Replacements in a minibinder against peptide-methionine (R)-S-oxide reductase

Our target was peptide-methionine (R)-S-oxide reductase from Hymenobacteraceae, with this sequence: MVRNQKIDPTERQQEEGLYTCSRCGEALFEASKKFEVGSGFPSFWEQVGENVQHQPLDTYGRHRIQLLCHQCKQHLGHLFQDGRTPISVRYCINADAIKLQPE

We started from this 93-residue minibinder: QLHAVVPFSTDQKKREVIIDVDFPADELPPLRKDGTATVTALMYRKGENEPIAMRSAIVKKKPGSKVLRVKEKFKVGKVDPSLIDEVELVVNN

Predicted complex (target, then binder):
């Protein structure tokens, strides 16, 4: 029987660095927690600390979670269900909301 | 930021979702210093909480205009545009 493959966090990607908020510089995601979804929206399975605020949105008959920078409240993107990750969700981020710091 | 469901049309041959809407500038968050905002289109199938397609564009408000005009054609790739029931725009910065 073939199981659906999940991201194994112990098989970390070779990418290094830290994605920071493009507005205020707050550390948001480690590059090693990034994975490909093929849509032009960088996606991650873990935030740095508690630096990404989760804000429920219940408008238009839908239950969604928008993501904000905890420090400056910039809208970052949305949290979606995703069985490929160890926590069954992905942080789906607008590319221009973050910057990679390669160190 | 602004989340709003908007009218849209589709082009089946080009596999595009077409948006042509205006937002009153006083209903938006402050724009970037250069007058731009990121507009993300979340495209939903009927009854689903998660979009089947997402696309974004950078739009610029004309100086002196009372509206931010969003006139975009979003290619949706392999997604059949006829499956899209609702489009929600997110306007940031």
């Amino acid at each position: 029987m073939v199981r659906n493959q999940k991201i194994d966090p112990t098989e970390r990607q070779q990418e290094e660095g830290l994605y920071t908020c493009s507005r205020c510089g707050e550390a948001l995601f480690e590059a090693s927690k990034k994975f490909e979804v093929g849509s032009g929206f960088p996606s991650f399975w873990e935030q740095v600390g508690e630096n990404v605020q989760h804000q429920p949105l219940d408008t238009y008959g839908r239950h969604r979670i928008q993501l904000l920078c905890h420090q400056c409240k910039q809208h970052l993107g949305h949290l979606f269900q995703d069985g490929r990750t160890p926590i069954s969700v992905r942080y789906c981020i607008n590319a221009d909301a973050i910057k990679l710091q390669p160190e | 930021q602004l989340h709003a469901v908007v009218p849209f049309s589709t082009d089946q041959k080009k596999r595009e979702v077409i948006i042509d809407v205006d937002f009153p500038a006083d209903e938006l968050p402050p724009l970037r210093k250069d007058g731009t905002a990121t507009v993300t289109a979340l495209m939903y199938r009927k009854g689903e909480n998660e979009p089947i397609a997402m696309r974004s564009a950078i739009v610029k408000k004309k100086p002196g205009s009372k509206v931010l005009r969003v006139k975009e054609k979003f290619k949706v790739g392999k997604v059949d545009p006829s499956l899209i029931d609702e489009v929600e725009l997110v306007v940031n910065n």

The structures were modeled, and every effect on binding is a prediction drawn from them, with nothing measured.

The first step made three replacements in the starting binder, our initial reference: E48S, E88M and V90Y. Loop residue E48 had a backbone hydrogen bond to target R62. On strand 7, E88 formed a salt bridge with target R64, and V90 lay against target H75. The variant ranked lower. S48 kept the backbone bond, M88 touched target Y60 and R64, and Y90 hydrogen-bonded to target R64 and H78. Losing the salt bridge may have outweighed those bonds, though no replacement was tested alone.

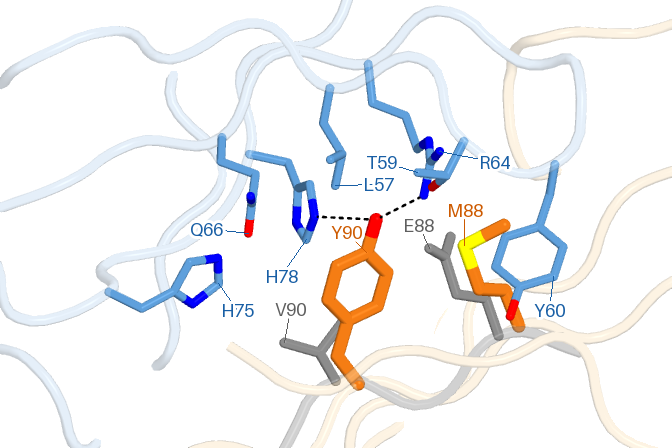
V90Y and E88M are shown near target Y60, R64, H75 and H78, with old side chains gray, new ones orange and target residues blue. These views use one predicted model apiece and draw its polar contacts as dashes; a bond that most other predictions lack is treated as absent in the text.

Back on the starting design came E50A and I58V. Loop residue E50 rested against target F80 and Q81 and bonded to the latter's backbone, while I58, on strand 5, only grazed target D96. The pair was predicted to be neutral and was not kept. A50 still touched target F80, and V58 had no lasting partner, suggesting that the contacts with target Q81 mattered little.

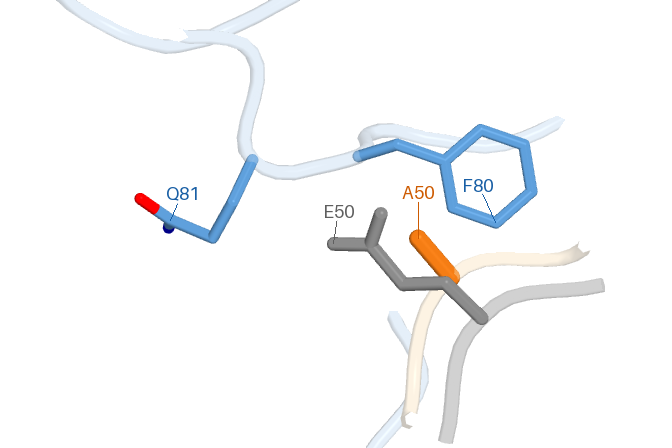
E50A is shown beside target F80 and Q81.

Next were E48P, P51R and S56Q. In the binder's loop, E48 had its backbone bond to target R62 and P51 leaned on target F80, while S56 on strand 5 brushed target F41. The predicted effect was strongly negative. No reliable binding arrangement emerged, so there were no new contacts to read. Adding one proline and removing another may have reshaped the loop, but S56Q could also have contributed.

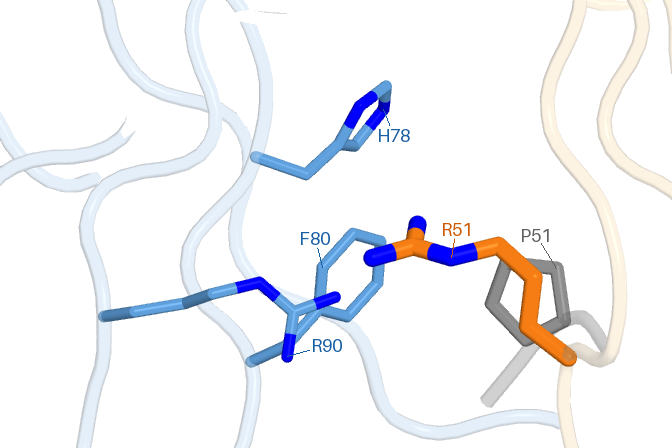
P51R is overlaid on the reference pose, near target H78, F80 and R90.

The following step combined L2F on strand 1 with A57V on strand 5, where neither original residue consistently touched the target. It ranked about level with the reference, which stayed. The new side chains found no steady partners either, perhaps explaining the tie. The binder did shift, however: its Y44 gained a hydrogen bond to target R64, while its R32 and T38 lost their bonds to target D96.

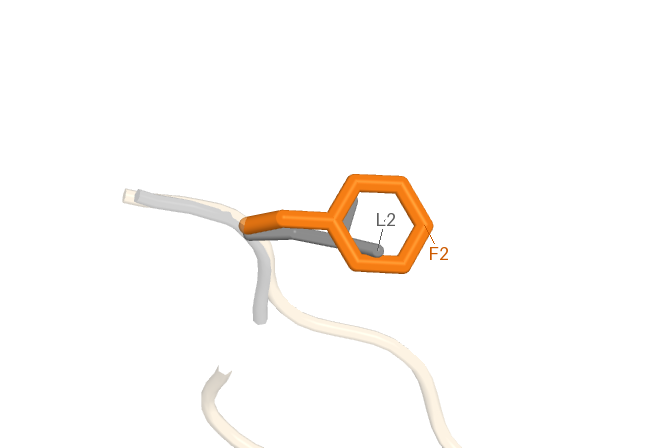
L2F is shown with the old binder placed on the new pose and no target residue close enough to draw.

Then came H3W, L42I and P51I. H3, on strand 1, touched target L57 and hydrogen-bonded to target H78. L42, on strand 4, sat against that same histidine, and P51 against target F80. Predicted affinity was far lower, and the binder could not be placed with confidence. Tryptophan may have been too bulky here, although this variant also gave up the loop proline.

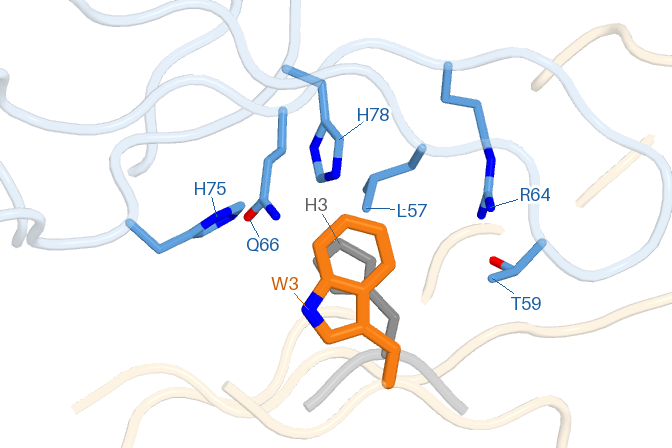
H3W is superimposed on the reference pose among target L57, T59, Q66 and H78.

E48D shortened the loop residue that had a backbone bond to target R62. This replacement was predicted to be neutral and was set aside. D48 retained the bond, as serine had, so that contact probably depended little on the side chain. The binder shifted again, with its Y44 reaching target R64 and its E50 pairing with target R90, while bonds to target H78 and D96 were lost.

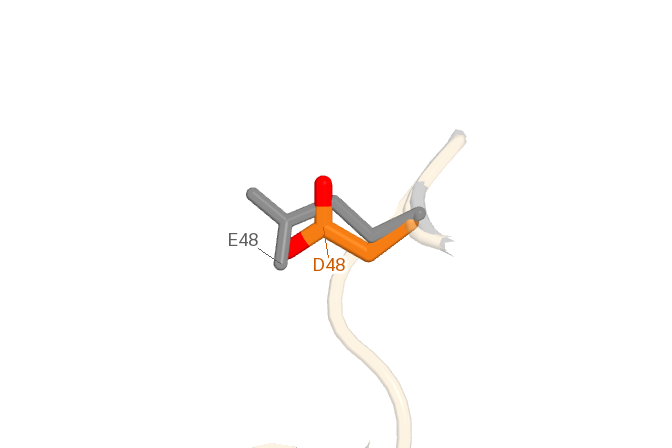
E48D appears with the old binder laid onto the new pose, without any target residue in drawing range.

E86K changed a strand 7 glutamate that lay against target R62 and formed a salt bridge with it. The variant ranked far lower, with no dependable model of the complex. Here a single replacement was responsible. The likely reason was that lysine put a positive charge beside the arginine, turning attraction into repulsion.

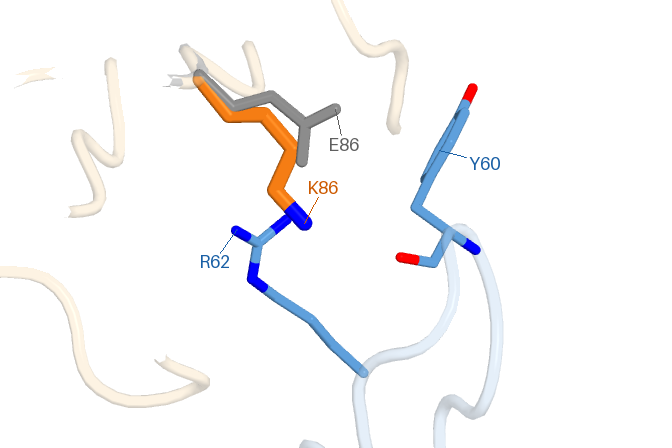
E86K is laid onto the reference pose beside target Y60 and R62.

Still on the starting design, the next step introduced T40D, S56E and E88R. T40, on strand 4, contacted target F41, which S56 only skimmed, and E88 paired with target R64. Together they were predicted to be strongly deleterious, leaving the binding geometry uncertain. Arginine facing arginine was a plausible cause, as was placing acids near a nonpolar ring, and this step could not separate the two.

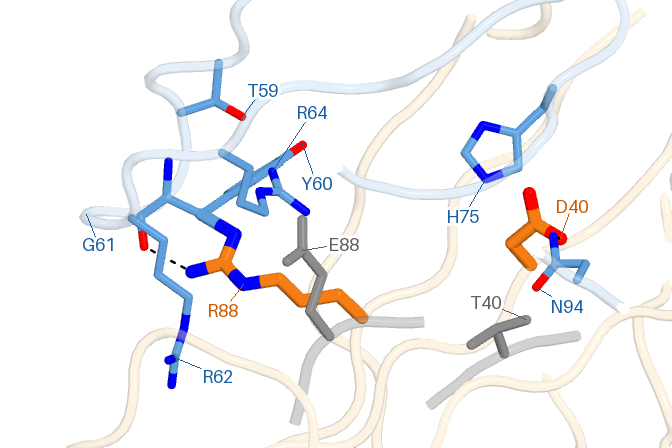
E88R and T40D are shown with target Y60, R62, R64, H75 and N94.

Another step brought A4Q, E50R and M54F. A4, on strand 1, scarcely reached target Y60, and E50 touched target F80 and Q81. M54, on strand 5, nestled among target F41, F80 and C92. The design ranked far below the reference and had no trustworthy pose. A rigid ring may have fitted poorly where flexible methionine sat, or the new arginine may have been repelled by target R90.

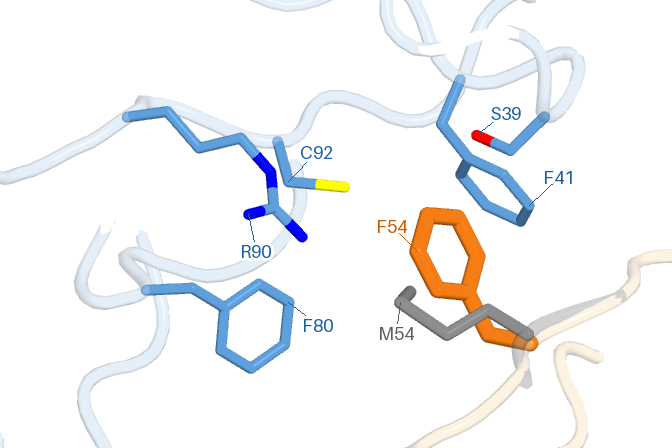
M54F is overlaid on the reference pose among target F41, F80, R90 and C92.

V5H and N49E followed. V5, on strand 1, lay against target Y60 and had a backbone bond to it, while loop residue N49 made only glancing contact with target G61 through R64. The predicted effect was positive, and this design became the reference. H5 preserved valine's contacts, while E49 settled against target R62 and hydrogen-bonded to the backbone of target H63. An acid plausibly suited this arginine-rich stretch, though neither replacement was isolated. The binder also moved, bringing its L42 to target H75 and its Y44 to target R64, but similar shifts had accompanied neutral steps.

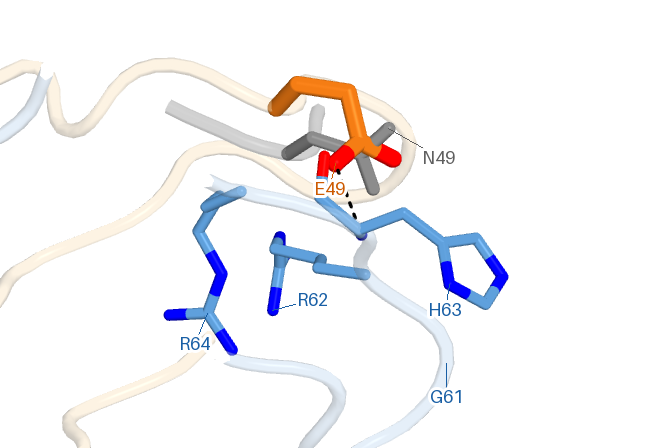
N49E is shown near target G61, R62, H63 and R64, with the old binder placed on the new pose.

With H5 and E49 carried forward, R55N and S56G altered strand 5. In this reference, R55 formed a salt bridge with target D96. S56 touched that aspartate too, with a backbone bond to it and a hydrogen bond to target N94. Predicted affinity was much lower, and no convincing pose was found. The pair removed a complementary charge and a hydroxyl, and glycine may also have loosened the strand.

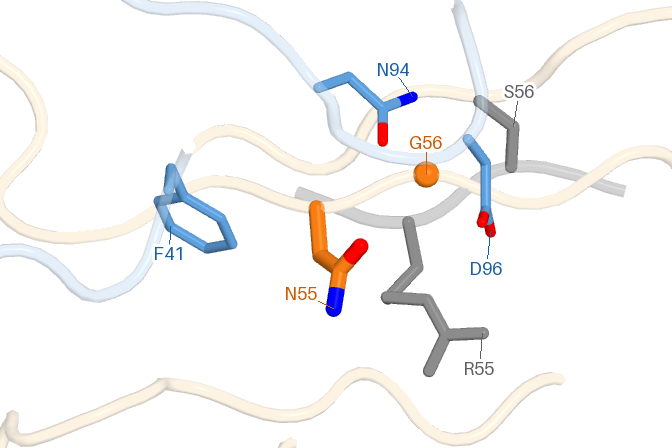
R55N and S56G are shown with target F41, N94 and D96.

On strand 7, the next replacements were E88D and V90M. E88 hydrogen-bonded to target T59, touched target Y60 and formed a salt bridge with target R64, while V90 met target H75. They were predicted to be deleterious. M90 maintained the histidine contact, but D88 retained only its contact with target Y60. Aspartate seemed too short to reach the arginine despite having the same charge, though methionine may have shared the blame.

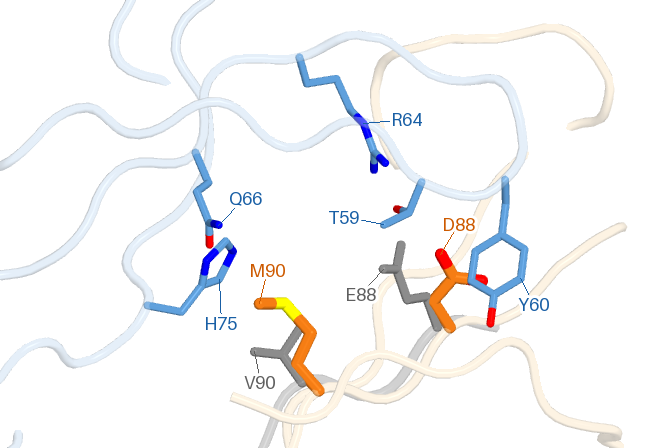
E88D and V90M appear beside target T59, Y60, R64 and H75.

Q1H replaced the binder's first residue, which hydrogen-bonded to target Q66. Predicted affinity was about unchanged, so the reference stood. H1 lay against target L68 and H75 and bonded to the backbone of target K73, apparently an even trade for the bond it gave up.

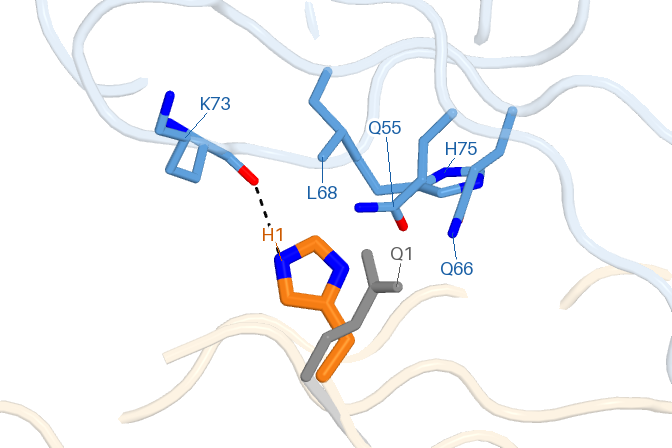
Q1H is shown among target Q66, L68, K73 and H75.

A4K lengthened a strand 1 residue that made only faint contact with target Y60. This variant ranked higher and became the reference. K4 hardly touched the tyrosine either. Nearby, binder H3 gained a hydrogen bond to target Q66, while binder E88 lost its bond to target T59. These contacts did not clearly explain the gain.

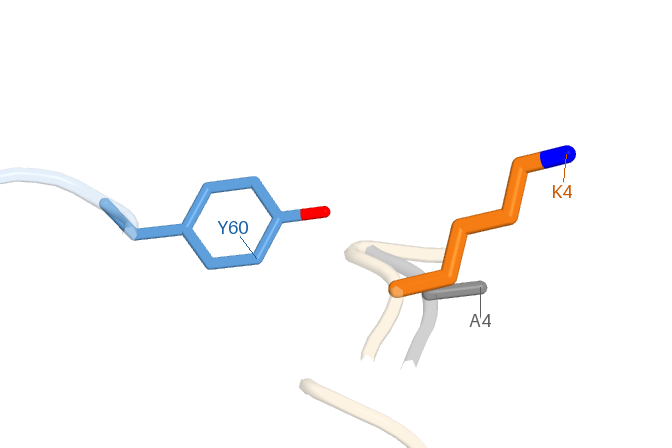
A4K is shown next to target Y60.

With K4 in place came H5V, S56M and N92Q. H5 contacted target Y60, and S56 bonded to target N94 and D96. N92, on strand 7, touched target Q74 and bonded to the backbone of target K73. The combination was predicted to be neutral and was not adopted. V5 kept the tyrosine contacts. M56 lost the bond to target N94 but spread across target Q74, D96 and A97, and Q92 added a bond to the backbone of target H75. Any benefit from those contacts may have been offset by the return to valine.

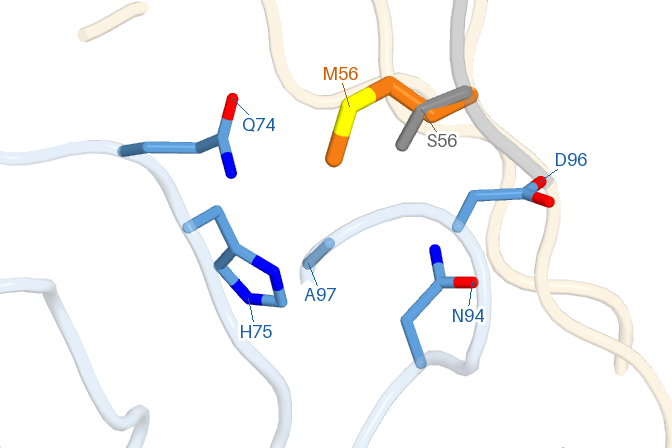
S56M is shown with target Q74, H75, N94, D96 and A97.

From the same reference came Q1H, S56M and N92Q. Q1 bonded to target Q66, S56 to target N94 and D96, and N92 to the backbone of target K73. Predicted affinity was higher, and all three were kept. H1 touched target L68 and bonded to the backbone of target K73. M56 again covered target Q74, D96 and A97, and Q92 bonded to the backbones of target K73 and H75. The longer side chains at 56 and 92 may have improved the fit, but they had also been present in the preceding tie. The difference lay in retaining H5, adding H1, or both.

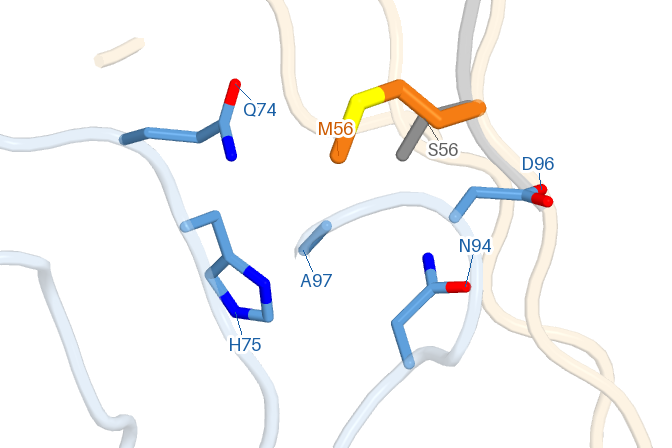
S56M appears in this variant beside target Q74, H75, N94, D96 and A97.

That design was the best overall. Carrying Q1H, A4K, V5H, N49E, S56M and N92Q, it ranked far higher than the start and had a confidently predicted interface. Its sequence was: HLHKHVPFSTDQKKREVIIDVDFPADELPPLRKDGTATVTALMYRKGEEEPIAMRMAIVKKKPGSKVLRVKEKFKVGKVDPSLIDEVELVVQN

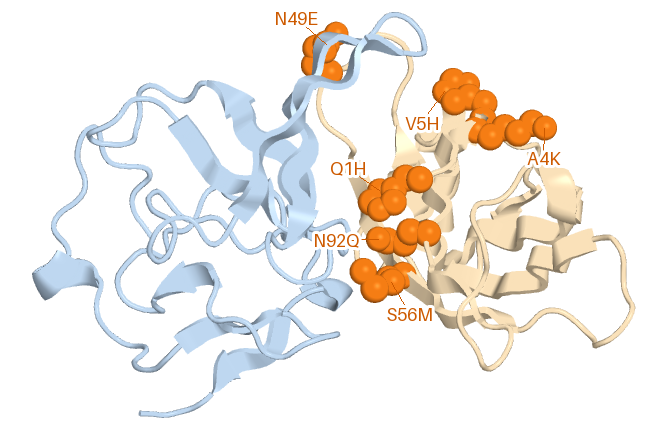
The whole final complex is shown with the target pale blue, the binder pale orange and the side chains that differ from the start as orange spheres.

So what did this target want? The predictions favored binder glutamates at 86 and 88, facing target R62 and R64, with the clearest evidence at 86. A further glutamate at 49, together with histidine at 5, was predicted to be beneficial, as was lysine at 4, for unclear reasons. On strand 5, the favored binder placed flexible M54 against target F41 and C92, positive R55 against target D96, and M56 across the neighboring surface. Its H3 and H5 made backbone bonds to target Y60, its L42 and Y44 offered nonpolar and aromatic surfaces to target H78 and R62, and its polar H1 and Q92 reached the target backbone around K73.

The predictions argued most directly against a positive charge at binder position 86. With less certainty, because the replacements came in groups, they also disfavored shortening, neutralizing or reversing the acid at 88, putting larger rings at 3 or 54, giving up the proline at 51, and trimming positions 55 and 56 together.